A nanobody against Mobiluncus TsaE: design review

Target, the tRNA threonylcarbamoyladenosine biosynthesis protein TsaE: MTDLETTAALPVLATLETKTAAETRLLGQALAPFLKAGDLLILEGELGAGKTTFTQGLGAGLQVQQRVTSPTFIIARTHPVASGSGLVPLVHVDAYRLQAGDDIESLDLDSALEDSIVVVEWGKGKAEGISPHTLMVEIARPETTLPPGSDFADIPEDTPCVLTFRASAGAWDLSGLPAAWEALVRQA

Starting nanobody: QVQLQESGGGLVQAGGSLRLSCAASGSVGTIFLTGWYRQAPGKQRELLASITSGGITKYADSVKDRFTISRDNAKNTVYLQINSLKPEDTAVYYCNSVIFYSPSELTEYWGQGTQVTVSS

Predicted structure:
């Protein structure tokens, strides 16, 4: 399946530059109030760019019970919330080695979206169209070569990132995200 | 419009405790983040503790063993329990809340402050 027109044409809702891994985590945390069950996030970026760091922050903002780490060996991990809390759990997928079509369909993300937020790392070209409410997040370093082996580990603490948020016109409103993030950074 | 009202300050002997309250009133949306600050005369305002809507707390190293922040969402009130008070804790204590009215609309509010004075 090829979906080139979908992601390349999407309007930019926000572009934010973080100076450290802590700031990237706080940006993930700041995004949580903007999400609900049925939302799909597709994270894209080079190895070590900060995808898992951002998702760690998101998990904290959603109040998931387990530390978010890369789902390296299991491909997908569900992060539950406290029983009876009314909070929304997180399903975290690493699609790096998966192919579009049968591989992605075998994860049954449609079912997960009924009661969860789903984040797919490396999901560009693979996970588009699974949810009508999809947010594309491109995470890039403004500089230089990624360290070897960093695709499964947290980024170094002083790693800057540029995060670009895209979605279909009218599907999302993230105009408050920069202010929410800045408030968290100021109070960190 | 929202108004933040601090209360619970006053005079207290060294070693004592106070519970400060920051109550939000008016057209209160969803409180996203509340911070407690203090400012002594001639000094910069410093952040002491913060709490998110989800209960994630942070503390300045100088107070993390003695101060506890908490919130009651039903009352739109954030508390700061300040224990083992020392004369150097003497300051005006302020709260600051970031409040969402919609996903794209948030506003920051400051209270007027409450005086804490610690005598030796």
């Amino acid at each position: 399946m090829t979906d080139l027109e979908t992601t390349a044409a999407l309007p930019v809702l926000a572009t934010l530059e973080t100076k450290t891994a802590a700031e990237t985590r706080l940006l993930g945390q700041a995004l949580a109030p903007f999400l609900k069950a049925g939302d799909l996030l597709i994270l894209e970026g080079e190895l070590g760019a900060g995808k898992t760091t951002f998702t760690q922050g998101l998990g904290a903002g959603l109040q998931v019970q387990q530390r978010v780490t890369s789902p390296t060996f299991i491909i997908a991990r569900t992060h539950p919330v406290a029983s009876g809390s009314g909070l929304v759990p997180l399903v975290h997928v690493d699609a790096y080695r998966l192919q579009a079509g049968d591989d992605i369909e075998s994860l049954d993300l449609d079912s997960a979206l009924e009661d969860s937020i789903v984040v797919v790392e490396w999901g560009k070209g693979k996970a588009e169209g699974i949810s009508p409410h999809t947010l594309m997040v491109e995470i890039a370093r403004p500089e230089t070569t990624l360290p070897p082996g960093s695709d499964f580990a947290d980024i170094p603490e002083d790693t800057p990132c540029v995060l670009t948020f895209r979605a279909s016109a009218g599907a999302w409103d993230l105009s408050g995200l920069p202010a929410a993030w800045e408030a968290l950074v100021r109070q960190a | 419009q929202v108004q933040l009202q601090e209360s619970g300050g006053g005079l207290v002997q060294a070693g004592g405790s106070l519970r400060l309250s920051c109550a939000a009133s008016g057209s209160v949306g969803t409180i996203f983040l509340t911070g407690w600050y203090r400012q002594a005369p001639g000094k910069q305002r410093e952040l002491l503790a913060s709490i998110t809507s989800g209960g994630i707390t942070k503390y300045a190293d100088s107070v993390k063993d003695r101060f506890t922040i908490s919130r009651d969402n039903a009352k739109n009130t954030v508390y700061l329990q300040i224990n083992s008070l020392k004369p150097e804790d003497t300051a005006v204590y302020y709260c600051n809340s970031v409040i969402f009215y919609s996903p794209s609309e948030l506003t920051e509010y400051w209270g007027q402050g409450t005086q804490v004075t610690v005598s030796s």

The site on TsaE comprised helical surface at Gln29 to Phe34, Ala60 and Gly176 to Gln187, bordered by loop residues including Gln63, Asp173 and Ala188. All structures and outcomes here were a model's predictions, not laboratory measurements. Numbering is sequential along each chain, rather than by an antibody scheme. Every replacement was made in the nanobody and compared with the baseline, the best design up to that point.

1. With arginine in place of Leu33 in CDR1, predicted binding was strongly disfavoured. Leucine had rested against the target's Ala183, Leu184 and Gln187, and the variant found no reliable pose. A long, charged side chain probably suited this largely nonpolar patch poorly.

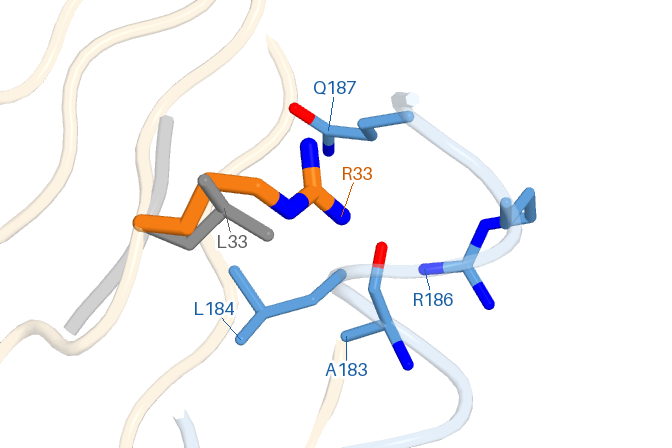
Arginine (orange) in place of Leu33 (gray), overlaid on the earlier pose beside target Ala183, Leu184 and Gln187 (blue). Only one of the repeated predictions is pictured each time, with dashes for its possible hydrogen bonds; the discussion ignores those that don't recur across predictions.

2. Asparagine in place of Gly54 in CDR2 was predicted to be about equivalent to the baseline. Glycine had only grazed the target's Gln63, whereas asparagine lay against it and hydrogen-bonded to the backbone of Ala60. The new bond may merely have repaid the cost of displacing water. Glycine stayed.

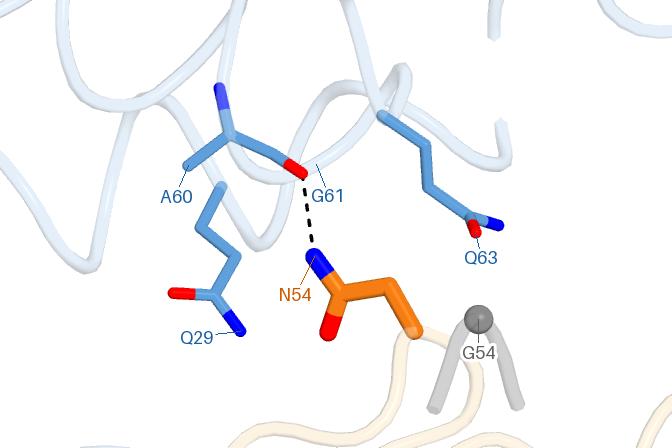
Asparagine in place of Gly54, with target Ala60 and Gln63.

3. For phenylalanine in place of Leu33, the predicted direction was steeply downward. No dependable pose replaced leucine's fit against target Ala183, Leu184 and Gln187. Since arginine had also fared badly, the position seemed to need leucine's size and shape as well as its nonpolar character.

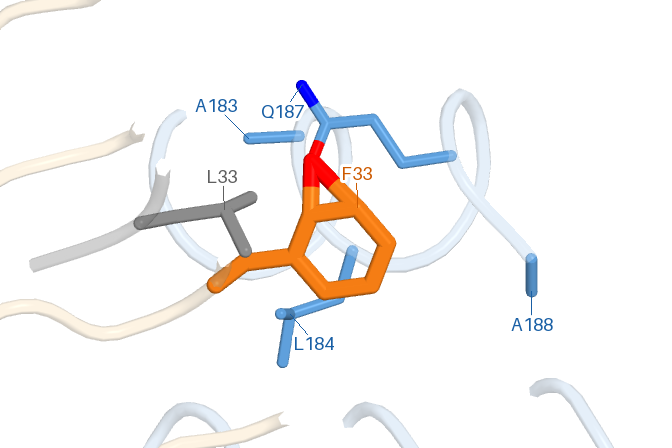
Phenylalanine in place of Leu33, with target Ala183, Leu184 and Gln187.

4. Leucine in place of Ile56 in CDR2, with asparagine in place of Leu106 in CDR3, pushed predicted binding far down. The original residues had covered target Ala60 and Ala179/Ala180, respectively, and the model could not place the variant with confidence. A polar amide against alanine methyl groups was a plausible cause, but the replacements were not tested separately.

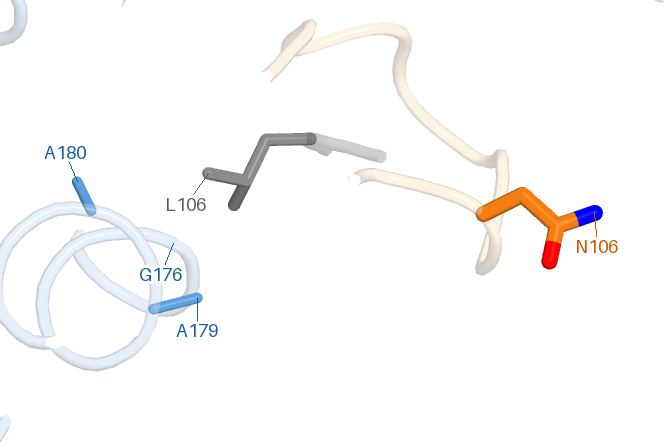
Asparagine in place of Leu106, overlaid on the earlier pose near target Ala179 and Ala180.

5. With histidine in place of Gly54 and lysine in place of Pro103 in CDR3, predicted binding was heavily disfavoured. The pose became uncertain. Lysine brought a charge where proline had met the target's Phe34, and histidine added bulk near its Gln63. Either could have been responsible.

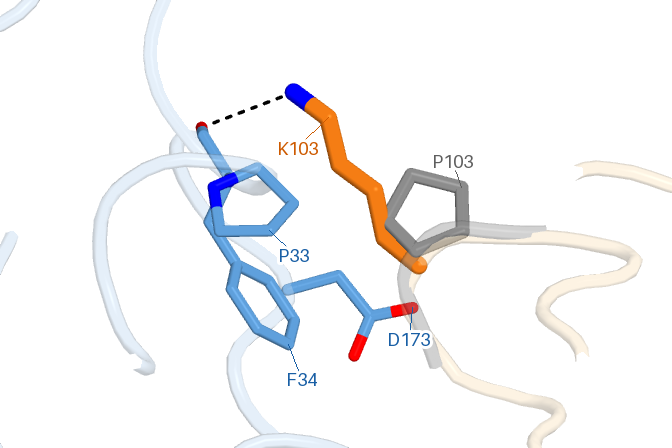
Lysine in place of Pro103, with target Pro33, Phe34 and Asp173.

6. Serine in place of Thr52 in CDR2, with proline in place of Val98 in CDR3, was predicted to be far weaker than the baseline. Threonine had only brushed target Gln29 and Leu184, and valine Ala183, so lost contacts hardly explained the lack of a settled pose. Proline may have distorted the base of CDR3, though its effect was not isolated.

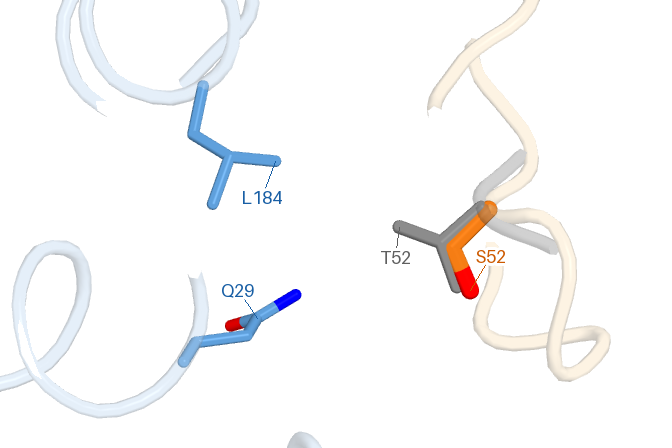
Serine in place of Thr52, overlaid on the earlier pose near target Gln29 and Leu184.

7. For tryptophan in place of Glu108 in CDR3, the predicted direction was sharply downward. Glutamate had formed a salt bridge with the target's Arg186, and the variant had no convincing pose. The lost charge pairing, the bulky ring or both could have accounted for this.

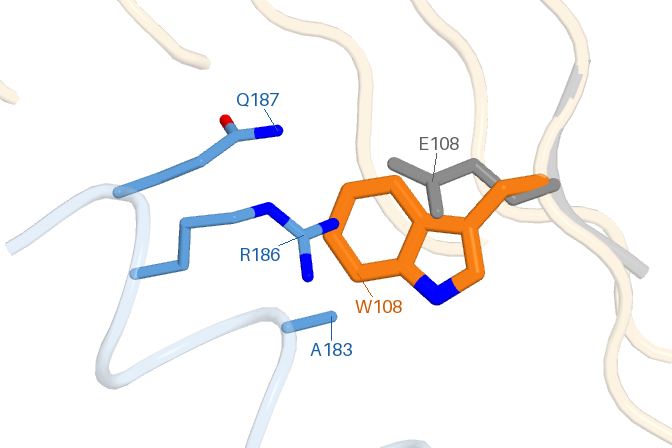
Tryptophan in place of Glu108, overlaid on the earlier pose near target Arg186.

8. Histidine in place of Val98 pushed predicted binding upward. Where valine had scarcely reached target Ala183, the ring sat against it, apparently filling spare room. The nanobody's Ser50 also gained a hydrogen bond to target Gln187, and its Ile56 met target Gln29. This variant became the baseline.

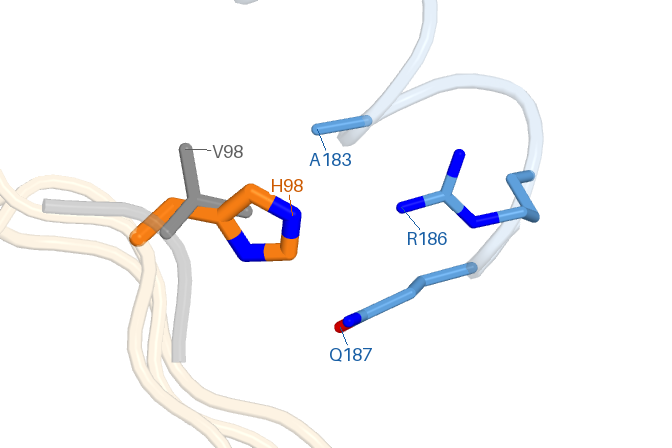
Histidine in place of Val98, with target Ala183, Arg186 and Gln187.

9. With tyrosine in place of Leu106, predicted binding was strongly disfavoured. Leucine had lain across target Ala179 and Ala180, and no trustworthy pose emerged without it. Alanines let a binder approach a helix closely, which probably left little room for a rigid ring.

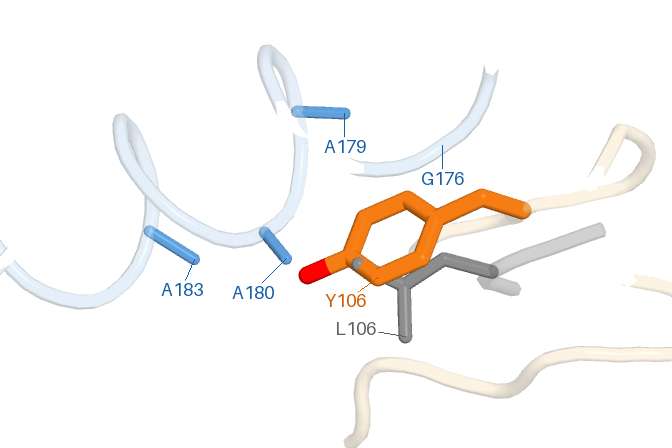
Tyrosine in place of Leu106, with target Ala179 and Ala180.

10. Tyrosine in place of Phe32 in CDR1 was predicted to be weaker than the baseline. The ring still met target Pro33 and Ala180, and the residue hydrogen-bonded to the Ala180 backbone, but contact with Ala30 and Leu184 was lost. Accommodating the hydroxyl seemed to cost more nonpolar contact than the bond was worth.

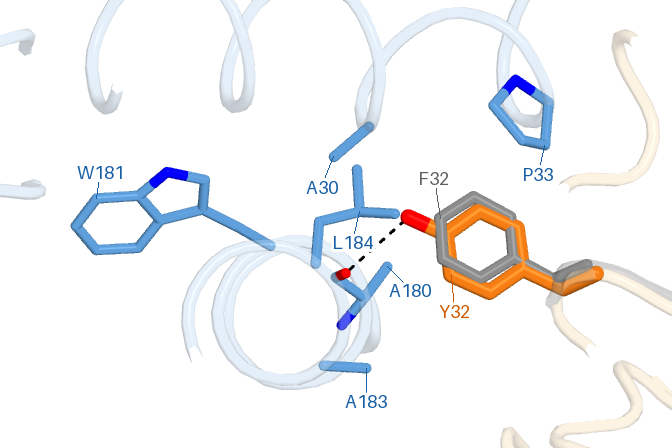
Tyrosine in place of Phe32, with target Ala30, Pro33, Ala180 and Leu184.

11. For asparagine in place of Lys58 in CDR2, the predicted direction was upward. Lysine had only skimmed target Gln187, while the shorter, neutral asparagine settled against Ala188. The hydrogen bond from the nanobody's Ser50 moved to the Gln187 backbone, and its Asn96 regained a bond to Gln187, suggesting a better fit around the helix end. This became the baseline, with His98 retained.

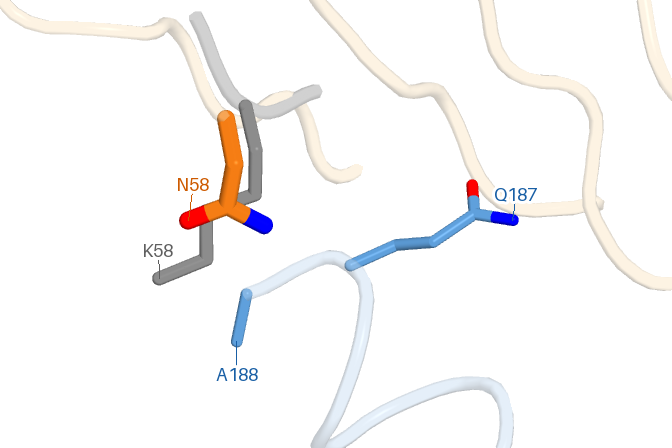
Asparagine in place of Lys58, with target Gln187 and Ala188.

12. Methionine in place of Leu106 pushed predicted binding downward. Both residues touched target Ala179 and Ala180, so the contacts did not explain the drop. Taken with the tyrosine result, it suggested that leucine's compact branching fitted better than either a flexible chain or a ring.

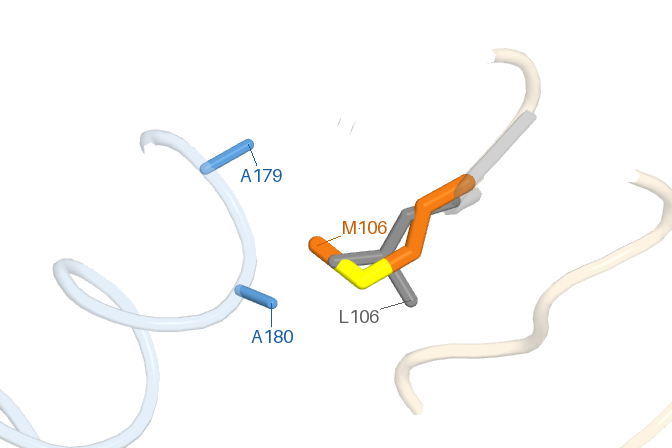
Methionine in place of Leu106, with target Ala179 and Ala180.

13. With asparagine in place of Leu33 and glutamine in place of Asn96 in CDR3, predicted binding was heavily disfavoured. No reliable pose remained. One replacement put a polar group against target Ala183 and Leu184, and the other lengthened a hydrogen-bond partner of Gln187. The result fitted the earlier sensitivity of position 33 but could not be assigned to it.

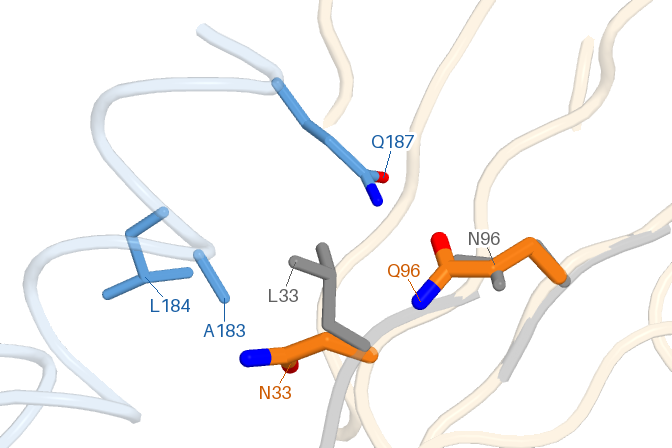
Asparagine in place of Leu33 and glutamine in place of Asn96, overlaid on the earlier pose near target Ala183, Leu184 and Gln187.

14. Tryptophan in place of Ser50 in CDR2, with glycine in place of Ser104 in CDR3, was predicted to be far weaker than the baseline. The pose was unresolved. Ser50 had nestled against target Gln187 and bonded to its backbone, while Ser104 had only skirted Asp173, Ser175 and Gly176. Crowding by tryptophan seemed the likelier cause, though glycine might also have loosened the loop.

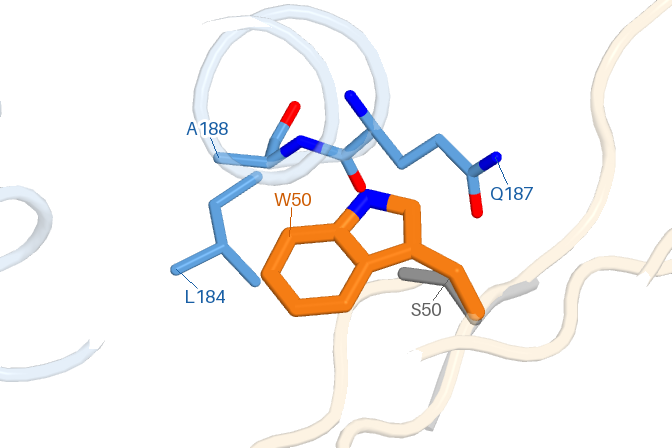
Tryptophan in place of Ser50, overlaid on the earlier pose near target Leu184, Gln187 and Ala188.

15. For leucine in place of Phe32, predicted binding moved in no clear direction. Leucine kept target Ala180 and Leu184 but lost Ala30 and Pro33. Perhaps in compensation, the nanobody's Thr52 met target Leu184 and its Gly54 backbone hydrogen-bonded to target Gln29. Phenylalanine stayed.

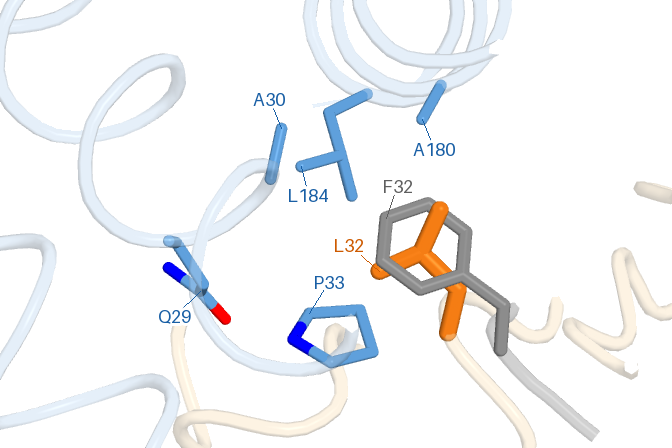
Leucine in place of Phe32, with target Ala30, Pro33, Ala180 and Leu184.

16. Glutamine in place of Ser53 in CDR2, with leucine in place of Pro103, pushed predicted binding upward. Position 53 lost its backbone hydrogen bond to target Gln63 and made no lasting contact. Leucine, like proline in the baseline, touched target Phe34 and Asp173 and shared a backbone hydrogen bond with Gly176. These contacts did not explain the gain, and neither replacement could be credited alone. Both were kept.

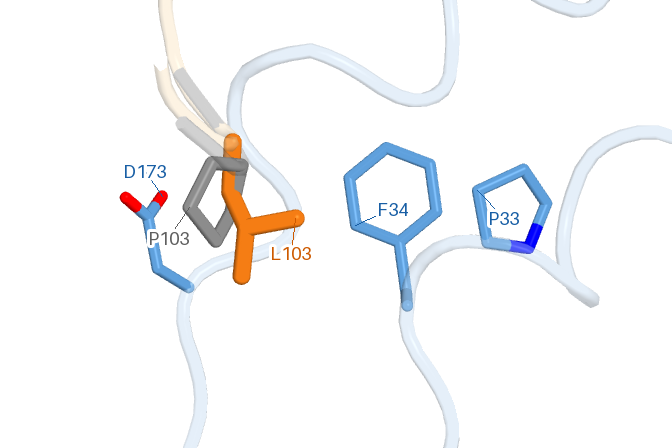
Leucine in place of Pro103, with target Pro33, Phe34 and Asp173.

Variant 16 was the best overall, carrying Gln53, Asn58, His98 and Leu103. It was predicted to bind far better than the starting nanobody, with a confidently modelled interface.

Final nanobody: QVQLQESGGGLVQAGGSLRLSCAASGSVGTIFLTGWYRQAPGKQRELLASITQGGITNYADSVKDRFTISRDNAKNTVYLQINSLKPEDTAVYYCNSHIFYSLSELTEYWGQGTQVTVSS

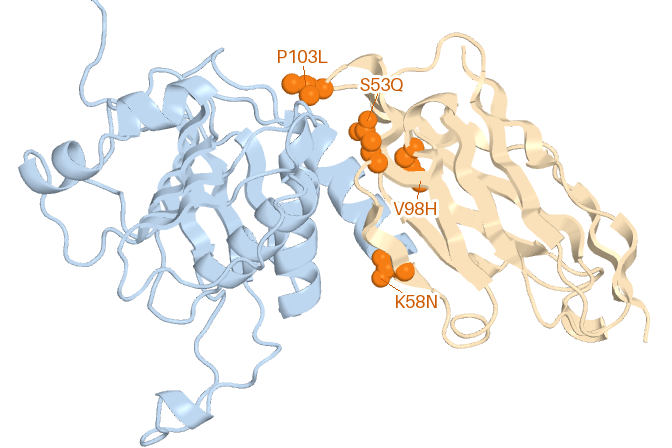
The final complex, with the target pale blue, the nanobody pale orange and the replaced side chains as orange spheres.

The predictions favoured nonpolar side chains closely fitted to the target's helices. Leucine was preferred at nanobody position 33, against target Ala183 and Leu184, and at 106, against Ala179 and Ala180. Position 32 accepted phenylalanine or leucine between the helices. The nanobody's Phe100 and Leu103 covered target Phe34, and its Ile56 met target Gln29 and Ala60.

Around the end of the target's last helix, the predictions favoured neutral polar partners. The nanobody's Tyr37, Ser50 and Asn96 hydrogen-bonded to target Gln187, with framework Leu47 alongside, and its Asn58 met target Ala188. His98 lay against target Ala183 and hydrogen-bonded to Arg186. The nanobody's Glu108 salt bridge was not among the final contacts, although tryptophan there had fared badly.

The choices to avoid, as modelled, were charge or aromatic bulk at 33, tyrosine or methionine at 106, tyrosine at 32 and tryptophan at 108. Tryptophan at 50, proline at 98 and lysine at 103 were suspect only from paired replacements. An added hydrogen bond did not by itself improve predicted binding, and the predictions favoured preserving the nonpolar fit first.